Designing a nanobody against a phosphatase-like domain

The target is the phosphatase-like domain of a beta-lactamase hydrolase-like protein from Gammaproteobacteria: MLNDHPINVPNLCSPNPDTLACGLPSEQDLKDAAQKGIKTVINLCPVEETPPSEPEAVAQLGMTYINIPIRGPQDLTRDAAKQLAEIMDDCSNHPVLIHCRSANRVGALITLKEYWHEGKSQEEALAVGRRSGLTMLEQGVIEIMRQQPA

The starting binder is a 124-residue nanobody (VHH): QVKLEESGGGLVQAGGSLRLSCAASERAISKASMAWFRQAPGAEREFVAVISHDGGLTYYADSVKGRFTISRDNAKVTVYLQMNNLKREDTAVYFCAVDDFDSLRTSASDYAYWGQGTQVTVSS

The site on the target combines loop residues, including I70 to G72, R101, S102, T135 and M136, with helical ones, including E49, P73, N104, R105 and L137. Residues are numbered sequentially along each chain, not by an antibody scheme, and every change is made in the binder. Nothing here has been measured: all structures and outcomes are predictions.

1. Problem: What happens when the starting design receives F101D and S103N, both in CDR3? Solution: The pair is expected to hurt badly, and the starting design stays. Binder F101 lies against target I70, R71, G72, P73, L76, R105 and L137, while binder S103 hydrogen-bonds to target E49 and the backbone of R71. The variant cannot be placed reliably on the target. Putting a small, charged side chain among those largely nonpolar surfaces is a plausible cause, but the two changes cannot be judged separately.

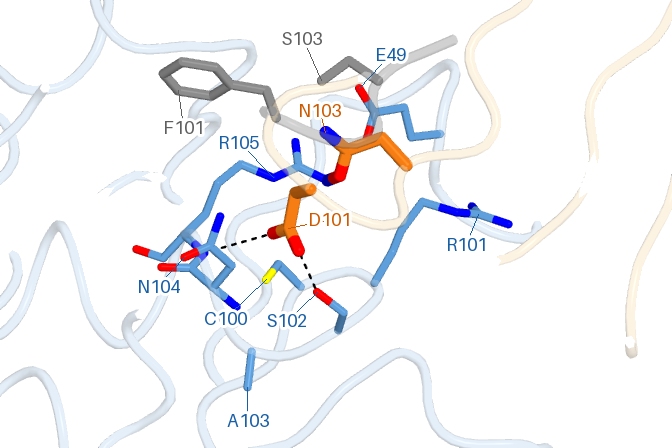
F101D and S103N near target E49, R101, S102 and R105, with old side chains in gray, new ones in orange and target residues in blue. Here and below, any dashes link polar atoms that lie close in one sampled model; some don't hold up in repeat predictions, and the text doesn't count them.

2. Problem: How does Y113E, at the end of CDR3, compare with the starting design? Solution: It is expected to hurt severely and is dropped. The binder's tyrosine rests against target M136, and with glutamate no dependable complex emerges. Methionine's flexible, nonpolar side chain suits an aromatic neighbour, and a carboxylate is probably a poor substitute.

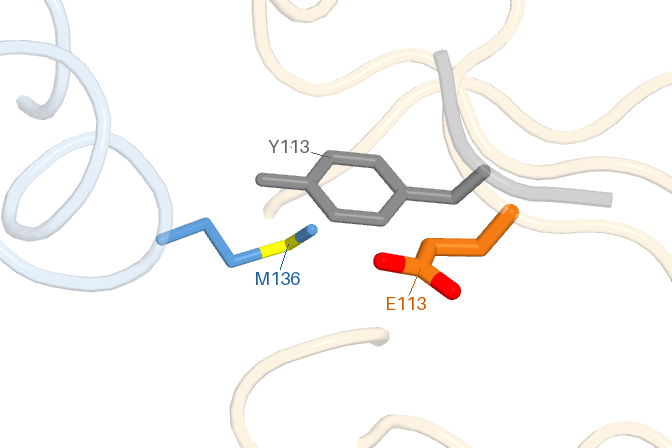
Y113E beside target M136.

3. Problem: What is the effect of H53S in CDR2? Solution: This change is expected to help, and the variant becomes the best design so far. Histidine sits against target R101 and S102, whereas serine only grazes them. Binder D54 now reaches R101 and forms a salt bridge, and binder L57 also meets that arginine. Binder F101 loses contact with target R71, and binder D102 loses a backbone hydrogen bond to target R101. The smaller residue seems to let its neighbours close in around the arginine.

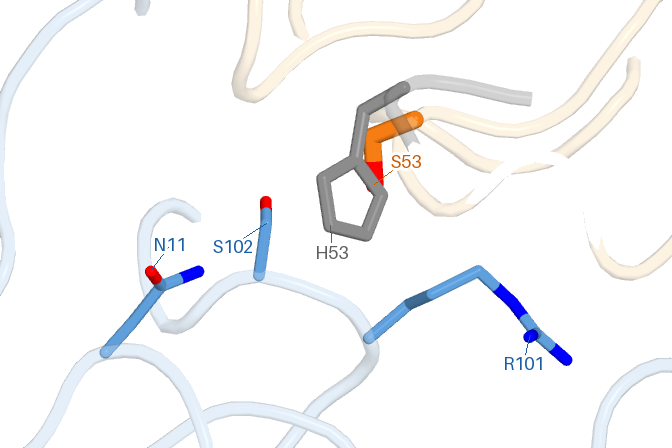
H53S with target N11, R101 and S102.

4. Problem: With S53 in place, how do the CDR3 changes R105E and Y113I fare? Solution: Together they are expected to hurt greatly, so neither is kept. Binder R105 touches target R71 and binder Y113 touches target M136, but the variant has no trustworthy bound structure. Although glutamate near an arginine looks attractive, any benefit or harm from it is inseparable from the loss of the tyrosine.

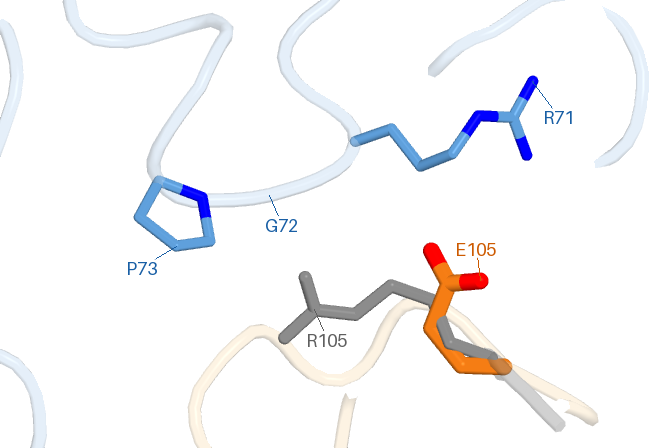
R105E near target R71, G72 and P73.

5. Problem: What follows from combining I29L in CDR1 with F101H in CDR3? Solution: The combination is expected to hurt badly and is discarded. Binder I29 contacts target M136, and binder F101 fills the patch around target I70, P73, L76 and L137. After the changes, the binder's position is uncertain. Histidine keeps a ring but is smaller and more polar, which may suit that patch poorly, though the leucine could also contribute.

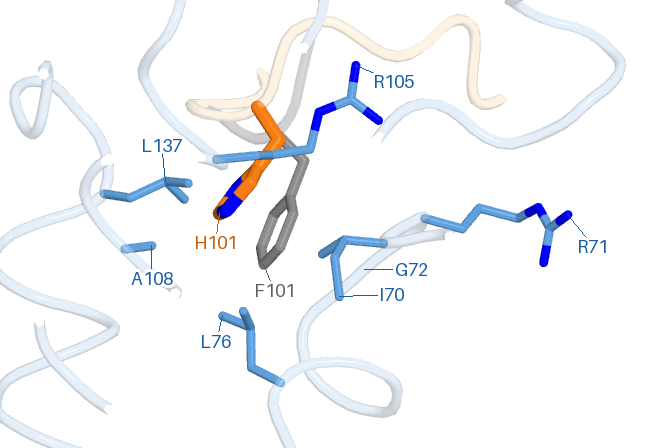
F101H, with the variant laid onto the earlier design's pose, among target I70, L76, R105 and L137.

6. Problem: How does A28W in CDR1 affect the design? Solution: It is expected to hurt, and alanine stays. Both residues contact target M136, so the large ring finds no new partner. Binder I29 loses M136, D54 loses close contact with target R101, and D100 loses its backbone hydrogen bond to target N104. Gains by binder S52, F101 and S103, with target R101, R71 and E49 respectively, apparently do not compensate. The added bulk may shift the binder on the site.

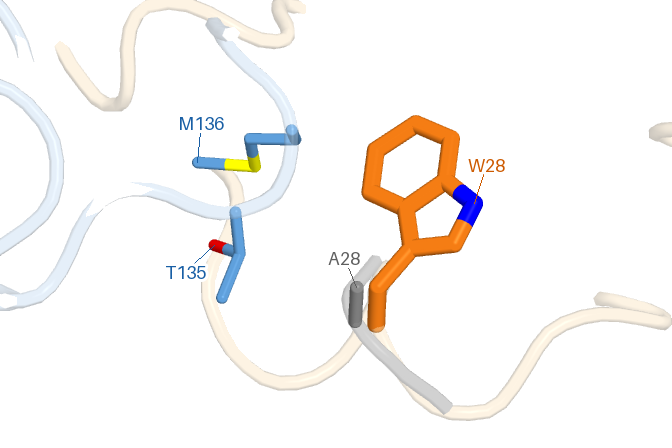
A28W beside target T135 and M136.

7. Problem: What does S53D do in CDR2? Solution: This variant is expected to hurt severely, so serine remains. Serine makes only glancing contact with target R101 and S102, and the aspartate variant yields no reliable complex. A negative charge might seem suited to R101, but binder D54 already pairs with it. Another acid may crowd the spot or repel its neighbour.

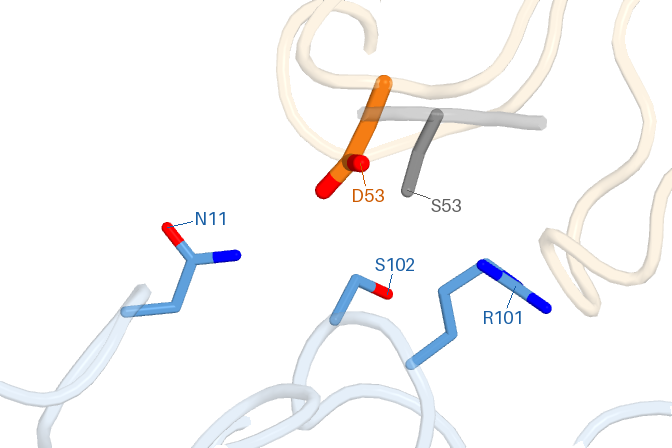
S53D near target N11, R101 and S102.

8. Problem: What is the result of F101Y in CDR3? Solution: The change is expected to help and joins S53 in the best design so far. Tyrosine keeps phenylalanine's contacts with target I70, G72, P73, L76, R105 and L137, along with the backbone hydrogen bond to R105, and restores contact with R71. No new hydrogen bond appears, so the gain may come from a slightly longer side chain that fills the patch with the same ring.

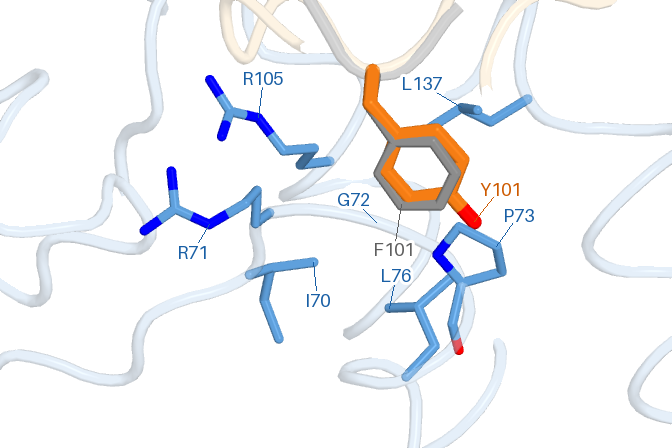
F101Y among target I70, R71, P73, L76, R105 and L137.

9. Problem: How do I29T in CDR1 and Y101A in CDR3 fare together? Solution: They are expected to hurt greatly, and both are dropped. Binder I29 lies against target M136, while binder Y101 touches more of the target than any other residue. The variant has no convincing placement. Both changes remove nonpolar surface, and the missing ring is the likelier cause, although this pair cannot prove it.

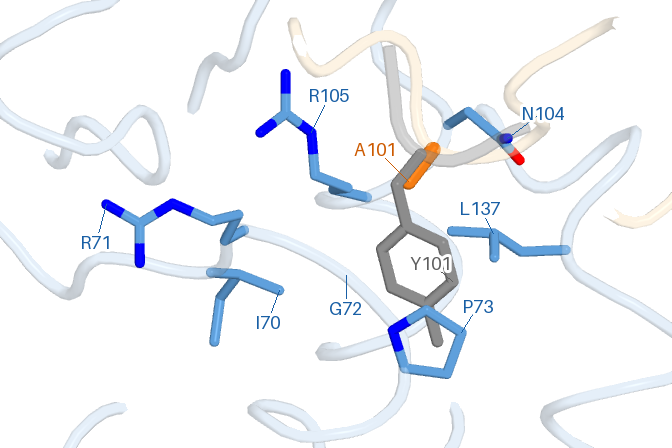
Y101A with target I70, R71, P73, R105 and L137.

10. Problem: What happens with Y101K and S103K, both in CDR3? Solution: The two lysines are expected to hurt badly and are not carried forward. They replace the binder's central ring and a serine that hydrogen-bonds to the backbone of target R71, and no dependable complex results. Repulsion from target R71 and R105 is plausible, as is the loss of the ring's fit.

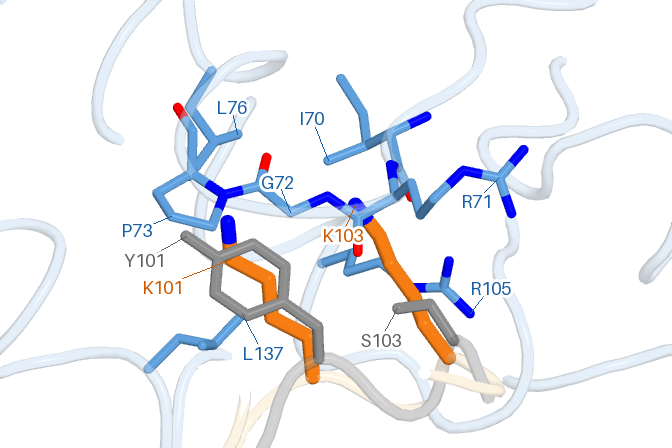
Y101K and S103K, with the variant laid onto the earlier design's pose, near target I70, R71, P73 and R105.

11. Problem: How does K31R in CDR1 compare with the best design so far? Solution: Arginine is expected to help, and it is kept alongside S53 and Y101. The backbone hydrogen bond to target S102 survives, and the new side chain lies against both S102 and N11, though binder Y101 loses contact with target R71. The charge is unchanged, so the benefit probably comes from arginine's longer reach and broad, flat tip.

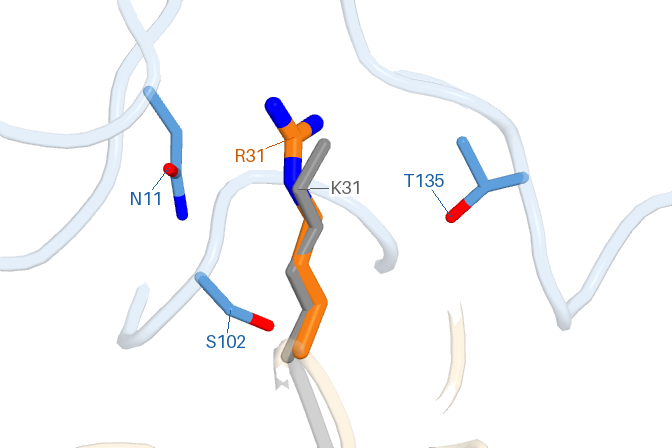
K31R with target N11, S102 and T135.

12. Problem: What is the effect of A28V with I29V in CDR1? Solution: This pair is expected to help, and both valines enter the best design so far. Binder A28 by now only brushes target M136, whereas V28 sits against both T135 and M136. Binder V29 keeps the isoleucine's contact with M136, binder V98 joins it there, and Y101 regains target R71. Two compact nonpolar side chains appear to fit well around the methionine, but neither can take the credit alone.

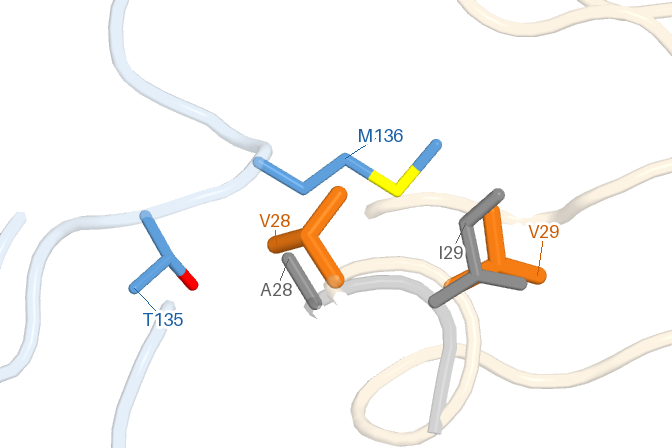
A28V and I29V beside target T135 and M136.

13. Problem: What follows from S53T in CDR2? Solution: The change is expected to hurt greatly, and serine stays. Threonine, like serine, hardly reaches target R101 and S102. Elsewhere, binder D54 loses close contact with R101, Y101 loses target R71, and D102 loses a hydrogen bond to target S102. The direct contacts do not explain so large an effect, but histidine, aspartate and threonine all trail serine, suggesting there is little room here.

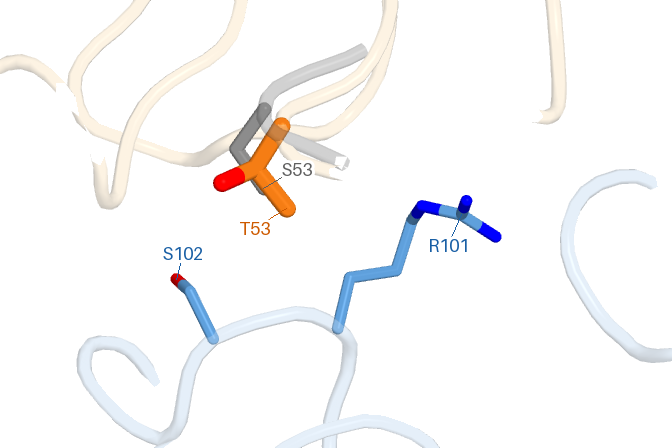
S53T near target R101 and S102.

14. Problem: How does S103A in CDR3 fare? Solution: Alanine is expected to hurt and is not kept. It still touches target R71 but lacks serine's hydrogen bond to that residue's backbone, and binder Y101 also loses contact with R71. The hydroxyl probably helps hold CDR3 against this target loop.

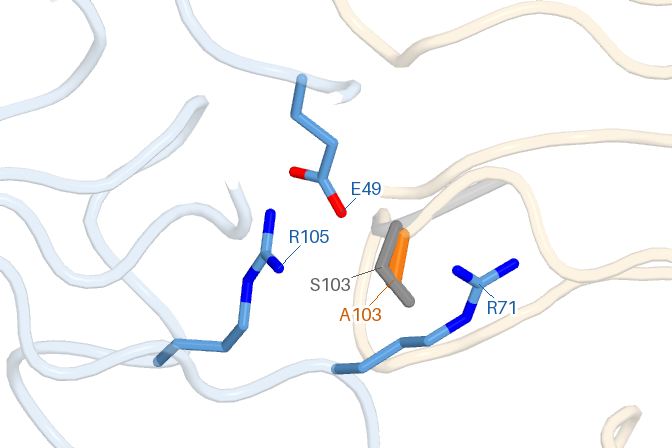
S103A with target E49, R71 and R105.

15. Problem: What does D102E do in CDR3? Solution: It is expected to hurt severely, so aspartate remains. Binder D102 touches target R101, hydrogen-bonds to S102 and makes a backbone hydrogen bond to R105. Glutamate trades that last bond for a salt bridge with R105 and adds a hydrogen bond to the backbone of S102, while binder S52 gains target R101. However, binder V29, D54 and Y101 lose close contact with target M136, R101 and I70 respectively. The longer side chain may make its own bonds at the cost of the wider fit.

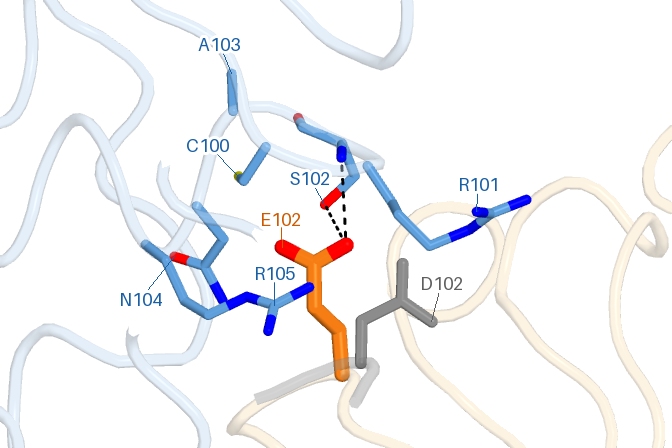
D102E among target R101, S102, N104 and R105.

16. Problem: What is the result of S103E in CDR3? Solution: This variant is expected to hurt badly and is discarded. Serine nestles against target R71 and bonds to its backbone, but with glutamate the binder cannot be positioned reliably. The larger side chain may not fit, and nearby target E49 may repel it.

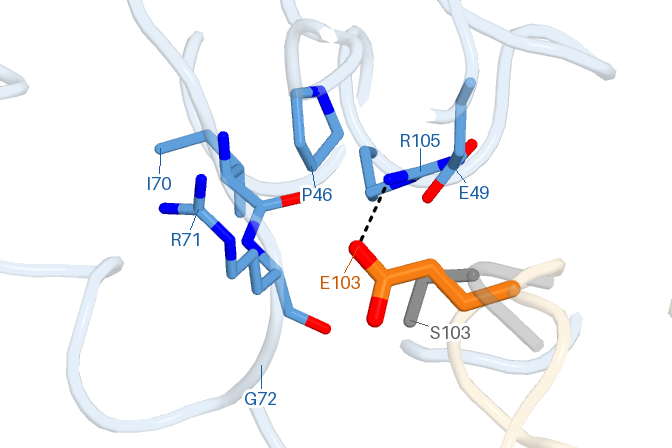
S103E near target E49, I70, R71 and R105.

17. Problem: How does Y101W in CDR3 affect the design? Solution: Tryptophan is expected to hurt greatly, and tyrosine stays. The larger ring keeps target G72, P73, L76, R105 and L137 and the backbone hydrogen bond to R105, but loses I70 and R71. Binder R31 also loses a hydrogen bond to target N11, and binder S103 loses close contact with target R71. The double ring probably cannot settle into the patch as a single ring does.

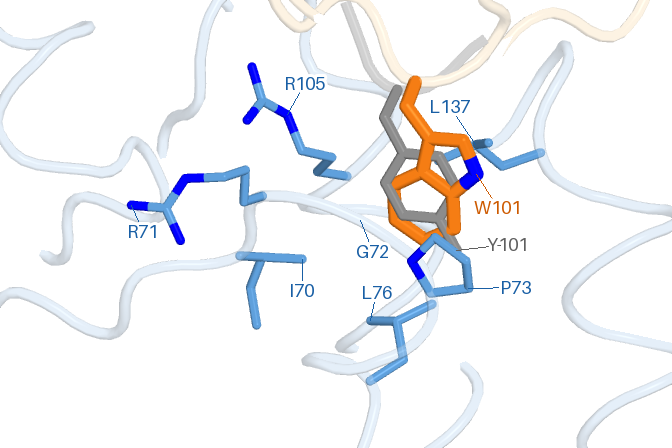
Y101W among target I70, R71, P73, L76, R105 and L137.

The best design overall is variant 12, which carries A28V, I29V, K31R, H53S and F101Y. It is predicted to be far better than the start, and its interface is modelled with confidence.

Its sequence is: QVKLEESGGGLVQAGGSLRLSCAASERVVSRASMAWFRQAPGAEREFVAVISSDGGLTYYADSVKGRFTISRDNAKVTVYLQMNNLKREDTAVYFCAVDDYDSLRTSASDYAYWGQGTQVTVSS

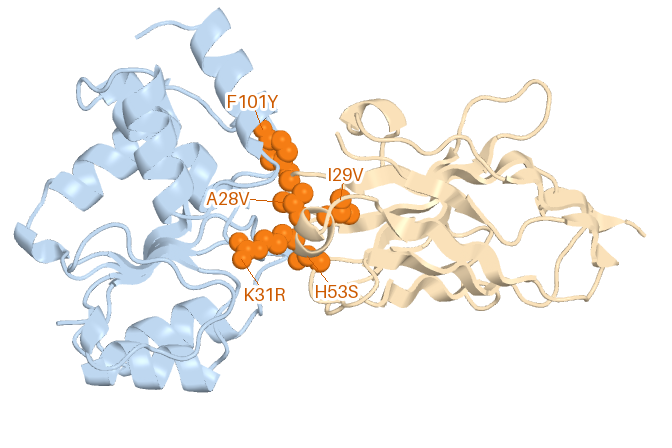
The whole final complex, with the target in pale blue, the binder in pale orange and the side chains that differ from the start as orange spheres.

For this target, the predictions favor a single aromatic ring at binder position 101, preferably tyrosine, in the patch formed by target I70 to P73, L76, R105 and L137. Around it, they favor a short acid at binder 102 and serine at 103, bonded to target S102 and the backbone of R71 respectively. Target M136 is best surrounded by nonpolar surfaces, supplied by binder V28, V29, V98 and the ring of Y113. Serine at binder 53 appears to leave D54 and L57 room to engage target R101, and arginine at binder 31 reaches target N11 and S102.

The predictions argue against tryptophan at binder 28 or 101, histidine, aspartate or threonine at 53, alanine at 103, and glutamate at 102, 103 or 113. Small or polar replacements for the ring at 101 also fare poorly, though they appear only alongside other changes. Throughout, the favored side chains are those that fit while preserving their neighbours' contacts, which an extra salt bridge alone does not guarantee.